Engineer: The target is U6 snRNA-associated Sm-like protein LSm5.

Target sequence: MATIESGACYLPLALVDKCLGTKVWIIMKGEKEITGVLRGFDDYMNVVLDDVTEYTSKPTGVETTELKDALVNGTNIAMMVPGDKTA

Starting minibinder: SLAEEYMREIEELVEEGKSFEEVANAILDTYEEVIDLLPEEKKIDARRTFRKIREVVKAFKRDLEESDDPGDEALYIAALMNYYNLFLQDNLN

Predicted starting complex, target first:
Amino acid sequence: MATIESGACYLPLALVDKCLGTKVWIIMKGEKEITGVLRGFDDYMNVVLDDVTEYTSKPTGVETTELKDALVNGTNIAMMVPGDKTA
Amino acid sequence: SLAEEYMREIEELVEEGKSFEEVANAILDTYEEVIDLLPEEKKIDARRTFRKIREVVKAFKRDLEESDDPGDEALYIAALMNYYNLFLQDNLN
């Protein structure tokens, strides 16, 4: 079974652990970005977030969707950043 | 390979004990060089990645300024180098 093996665990887990209970910014491998409060994570960078905002970039602009919580699959994550989006 | 040469230049800065800011600035300069070398059909996606990594560097700087753990700088450098290596592999190999 082929899997996406790059990008998923590149933020050191010591930094991810420090983000528990705080806001993180997740850049996905597509046109989506997600912010939310980190509730938990595993060794494969699967994460559970609270107070989630999903940003989808489209030619017409950025669309947002708010969710109470979300599970984000680590294989879909390109970059993870402690704190809120800067732009 | 060219990707290995670019990565080696950054590794040397880290071995010399350069700060996060010094390493990040060198990496960002290299993104611009690499993008200039790419065929036009690859430039749009590469420029998008460059804009995102610039914002990631800003966020890492903010986080380091607020950190009281001196070990964090090495962790943020490692993260940035991993993102940089992925960019090089995707575009130069």

Analyst: All structures and outcomes here are computed predictions, with no experimental confirmation.

Engineer: What does F60V do in the binder's helix 3?

Analyst: It is expected to reduce affinity sharply. Phe60 rests on target Val81 and Pro82, and valine probably cannot fill the ring's space. The variant has no reliably modelled binding position.

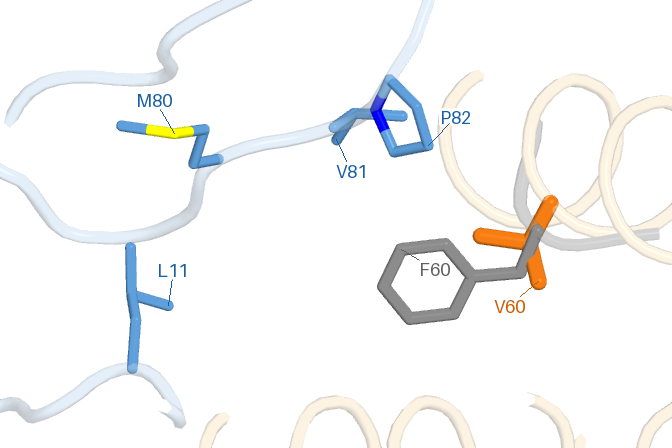
F60V, with the old side chain gray, the new one orange, and target Leu11, Met80, Val81 and Pro82 blue. The close-ups each come from a single predicted structure, whose polar contacts are dashed; a bond that most other predictions lack is treated as absent in the text.

Engineer: And F60A+D72S?

Analyst: The pair is predicted to be strongly deleterious. It removes the same ring, along with a salt bridge from Asp72 in helix 4 to target Lys18. No dependable complex emerges, and the cost of D72S alone is unknown.

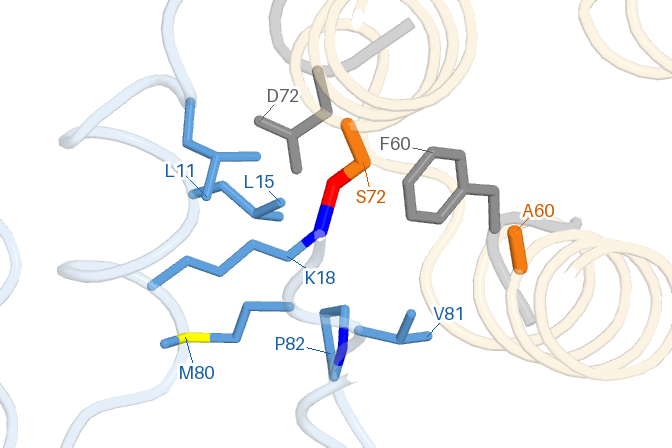
F60A+D72S, with target Lys18, Val81 and Pro82.

Engineer: What about L75Q in helix 4?

Analyst: This substitution is expected to reduce affinity. Leu75 lies against target Pro12, Ala14 and Leu15, whereas glutamine only grazes the last two. A polar amide seems ill suited to this nonpolar patch.

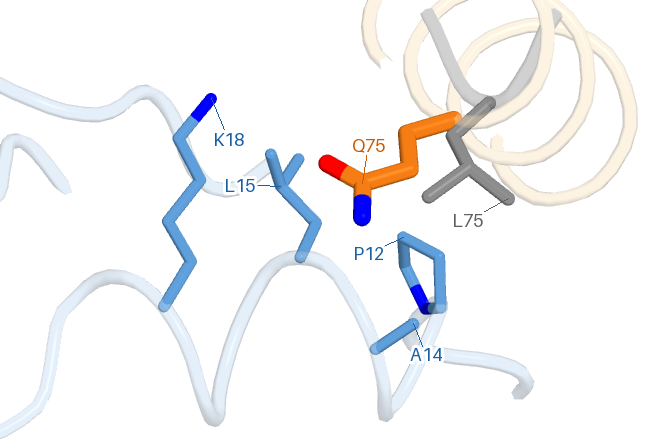
L75Q, with target Pro12, Ala14 and Leu15.

Engineer: How does N82F fare, further along that helix?

Analyst: It is predicted to be deleterious. Asn82 hardly reaches target Tyr10, while phenylalanine contacts Cys9, Tyr10, Leu11 and Met45. However, the binder shifts and its Glu55 loses a hydrogen bond to target Thr86, so accommodating the ring may cost more than it gains.

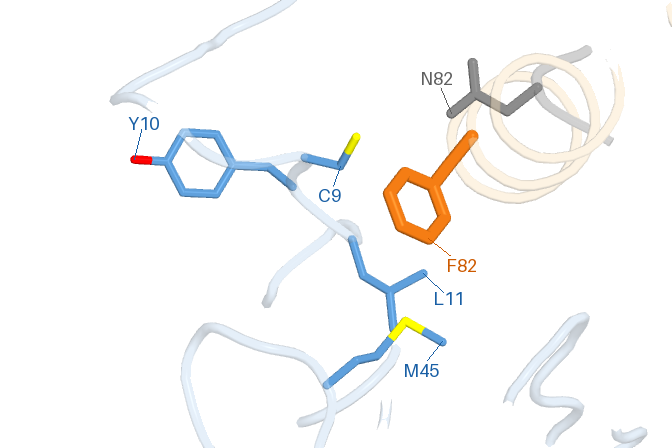
N82F, with target Cys9, Tyr10, Leu11 and Met45.

Engineer: What happens with Y83Q+L86P, also in helix 4?

Analyst: A large drop in affinity is expected. Tyr83 sits against target Tyr10 and Met79 and hydrogen-bonds to the Met80 backbone, while glutamine makes only glancing contacts. Pro86 keeps leucine's contact with target Tyr10 but may strain the helix. Either substitution could be responsible.

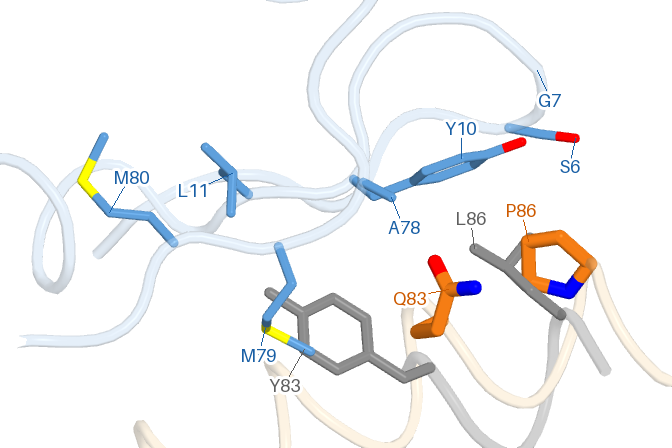
Y83Q+L86P, with target Tyr10, Met79 and Met80.

Engineer: And E55R+R62K in helix 3?

Analyst: This variant is predicted to be neutral and is not kept. Arg55 trades glutamate's contacts with target Thr86 and Ala87 for Trp25 packing and a Glu33 salt bridge, though it nears the target's positive Lys85. Lys62 loses arginine's hydrogen bonds to the target backbone at Pro82 and Asp84. Gains and losses may cancel.

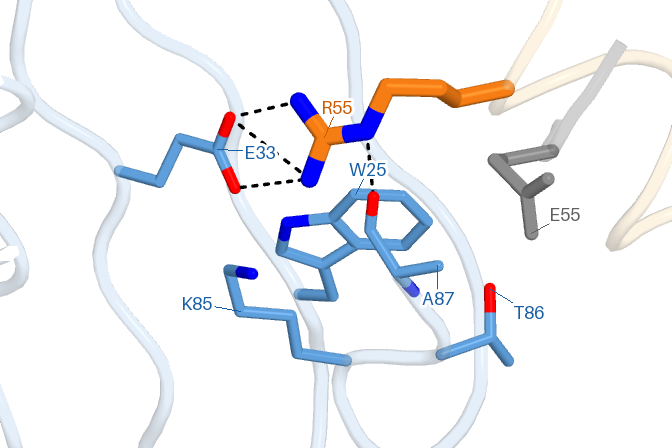
E55R, with target Trp25, Glu33, Lys85 and Thr86.

Engineer: What about Y83K+L86R?

Analyst: That is predicted to be highly deleterious. Charged side chains replace two residues that lean on target Tyr10, probably a poor match for a largely nonpolar surface. The binder cannot be placed with confidence.

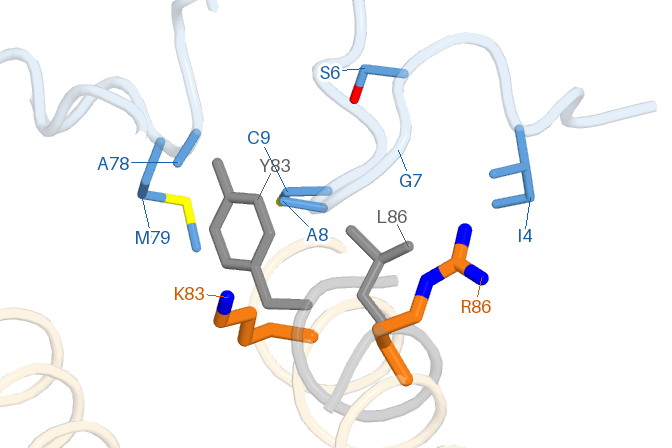
Y83K+L86R, with target Cys9, Ala78 and Met79.

Engineer: What does T49S+I53M do in helix 3?

Analyst: It is expected to enhance affinity, and the variant becomes the parent sequence. Neither new residue steadily touches the target, and previously only Ile53 brushed its Met79, so direct contacts do not explain the gain. The binder shifts, bringing Phe60 and Ala79 onto target Met79 and Lys52 against target Glu33, while Tyr83 loses its hydrogen bond. The benefit may lie in this repositioning.

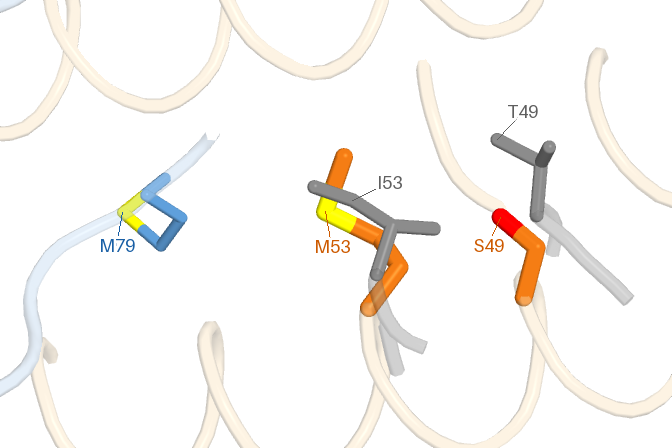
T49S+I53M, with target Met79.

Engineer: How does E55P compare with that parent sequence?

Analyst: Lower affinity is predicted. Proline retains contact with target Trp25 and Ala87 but loses the Thr86 hydrogen bond, and may distort helix 3. The binder also moves, breaking its Lys52 salt bridge to target Glu33 despite new polar contacts elsewhere.

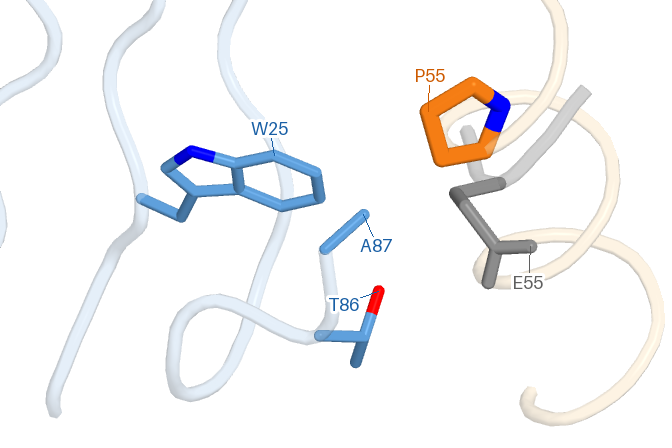
E55P, with target Trp25, Thr86 and Ala87.

Engineer: And D90E, near the end of helix 4?

Analyst: Affinity is expected to stay about the same, so the parent sequence stands. The charge is conserved, and neither side chain makes lasting contact with the target.

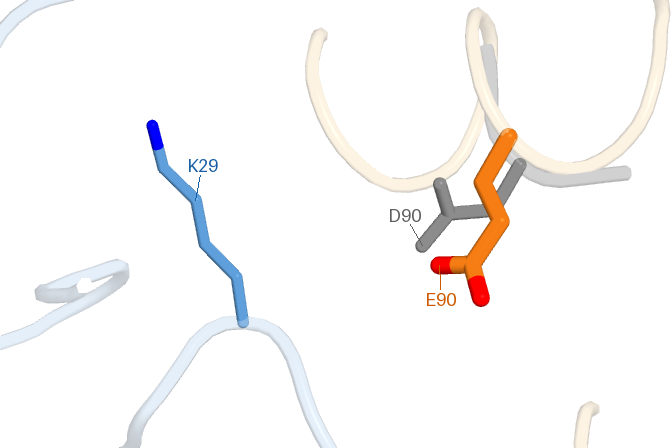
D90E, with target Lys29.

Engineer: What about E15L+Y83A?

Analyst: Together they are expected to reduce affinity greatly. Tyr83 now nestles against target Ile27, Ala78 and Met79, whereas alanine only skims the last two. In helix 1, Leu15 faintly touches target Ala2, where glutamate had no steady partner. The lost ring is the likelier cause, though it is not tested alone.

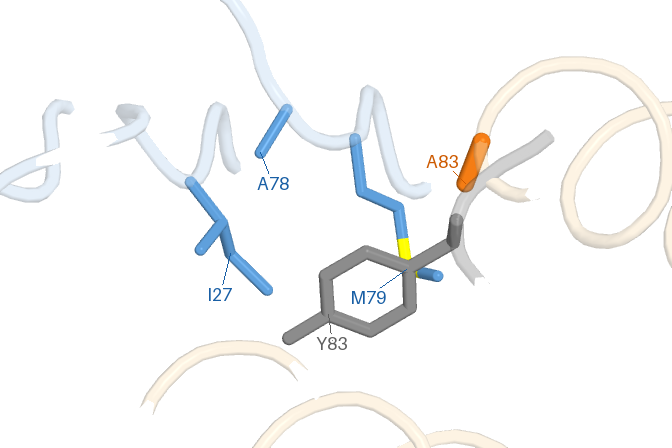
Y83A, with target Ile27, Ala78 and Met79.

Engineer: How does D63L fare in helix 3?

Analyst: It is predicted to be beneficial and joins the parent sequence. Asp63 only grazes target Lys18, while leucine settles onto target Pro82, whose nonpolar ring plausibly prefers a hydrophobic neighbor. The binder's loop residue Asp69 also regains its salt bridge to target Lys18.

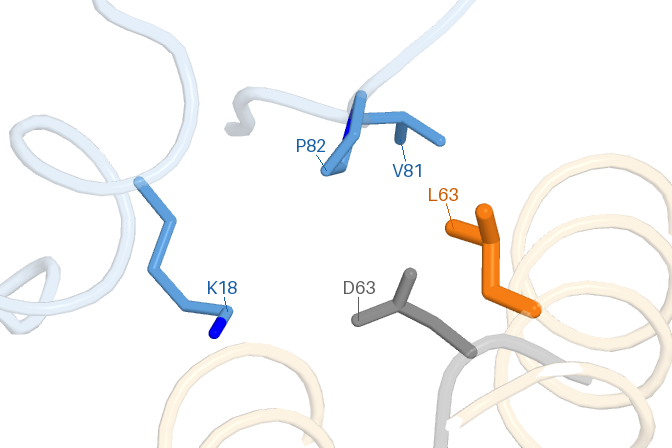
D63L, with target Lys18, Val81 and Pro82.

Engineer: And E55V+L75Y?

Analyst: The prediction is strongly deleterious. Val55 contacts target Trp25 and Ala87, where glutamate now only brushes Trp25. Tyr75, however, keeps target Pro12 and Ala14 while losing leucine's contacts with Leu15 and Lys18, suggesting that its ring fits poorly.

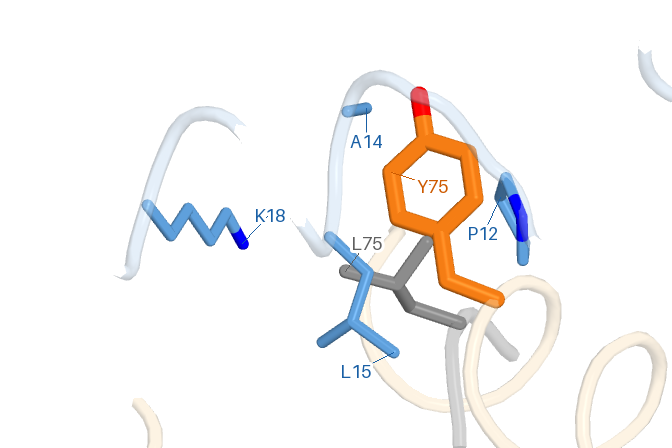
L75Y, with target Pro12, Ala14, Leu15 and Lys18.

Engineer: What does A78E do in helix 4?

Analyst: It is predicted to be neutral and is not carried forward. Glutamate meets target Pro12 more fully than alanine does, but binder Tyr83 loses target Ile27, perhaps offsetting the gain.

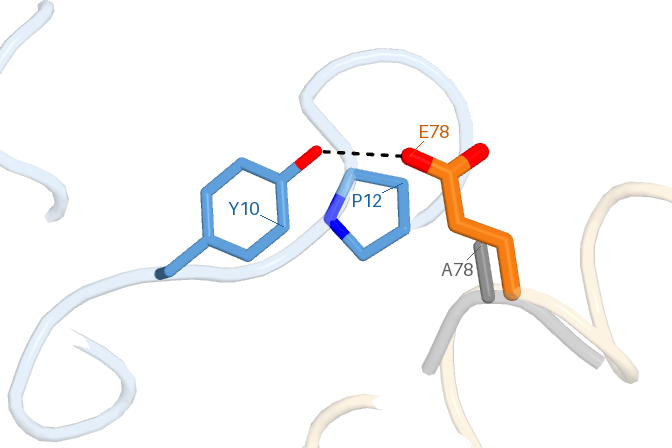
A78E, with target Tyr10 and Pro12.

Engineer: What about V56F+N82L?

Analyst: Much weaker binding is expected. Val56 in helix 3 fits against target Trp25, Met79 and Val81, and Asn82 now rests on target Tyr10. Phenylalanine may overcrowd its site, but with two substitutions and no trustworthy complex, the cause is uncertain.

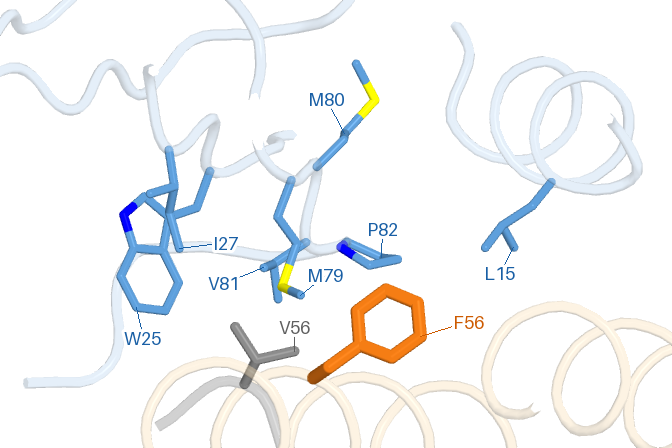
V56F, with target Trp25, Met79 and Val81.

Engineer: And L75Y alone?

Analyst: It is expected to reduce affinity severely. Leucine spans target Pro12, Ala14, Leu15 and Lys18, while tyrosine retains only Pro12. This substitution could therefore account for the E55V+L75Y result. Taken with L75Q, it suggests that both leucine's shape and its nonpolar character matter.

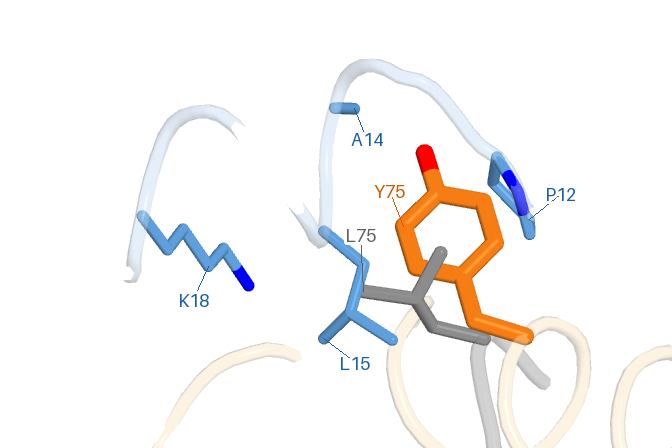
L75Y alone, with target Pro12, Ala14, Leu15 and Lys18.

Engineer: Which design is best overall?

Analyst: The one carrying T49S+I53M+D63L, which has a confidently modelled interface and is predicted to bind far better than the start.

Final sequence: SLAEEYMREIEELVEEGKSFEEVANAILDTYEEVIDLLPEEKKIDARRSFRKMREVVKAFKRLLEESDDPGDEALYIAALMNYYNLFLQDNLN

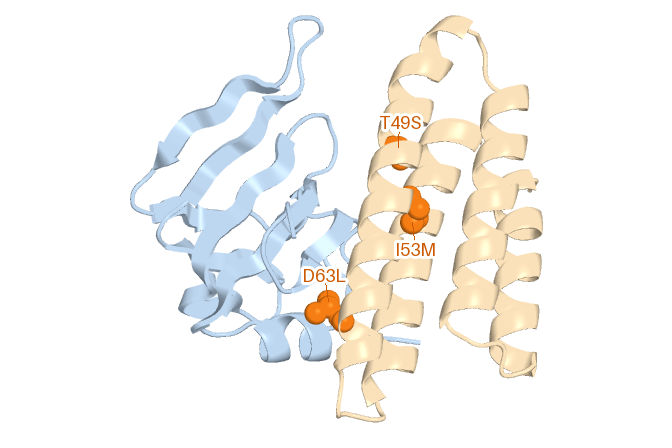
The final complex, with the target pale blue, the binder pale orange and the T49S+I53M+D63L side chains as orange spheres.

Engineer: What does this target want from a binder?

Analyst: The predictions favor a hydrophobic face on helices 3 and 4. Compact Val56 and aromatic Phe60 cover target Met79 and Val81, Tyr83 meets target Ile27, Ala78 and Met79, and Leu63 covers target Pro82. Aliphatic Leu75 suits the patch around target Pro12 and Leu15. Salt bridges flank this face, from binder Lys52 to target Glu33 and from binder Asp69 and Asp72 to target Lys18. Ser49 and Met53 are favored as a pair, apparently acting indirectly.

The predictions argue against shrinking Phe60, putting glutamine or tyrosine at 75, phenylalanine at 82 or proline at 55. Replacing Tyr83 or enlarging Val56 also looks costly, though that evidence comes only from paired substitutions.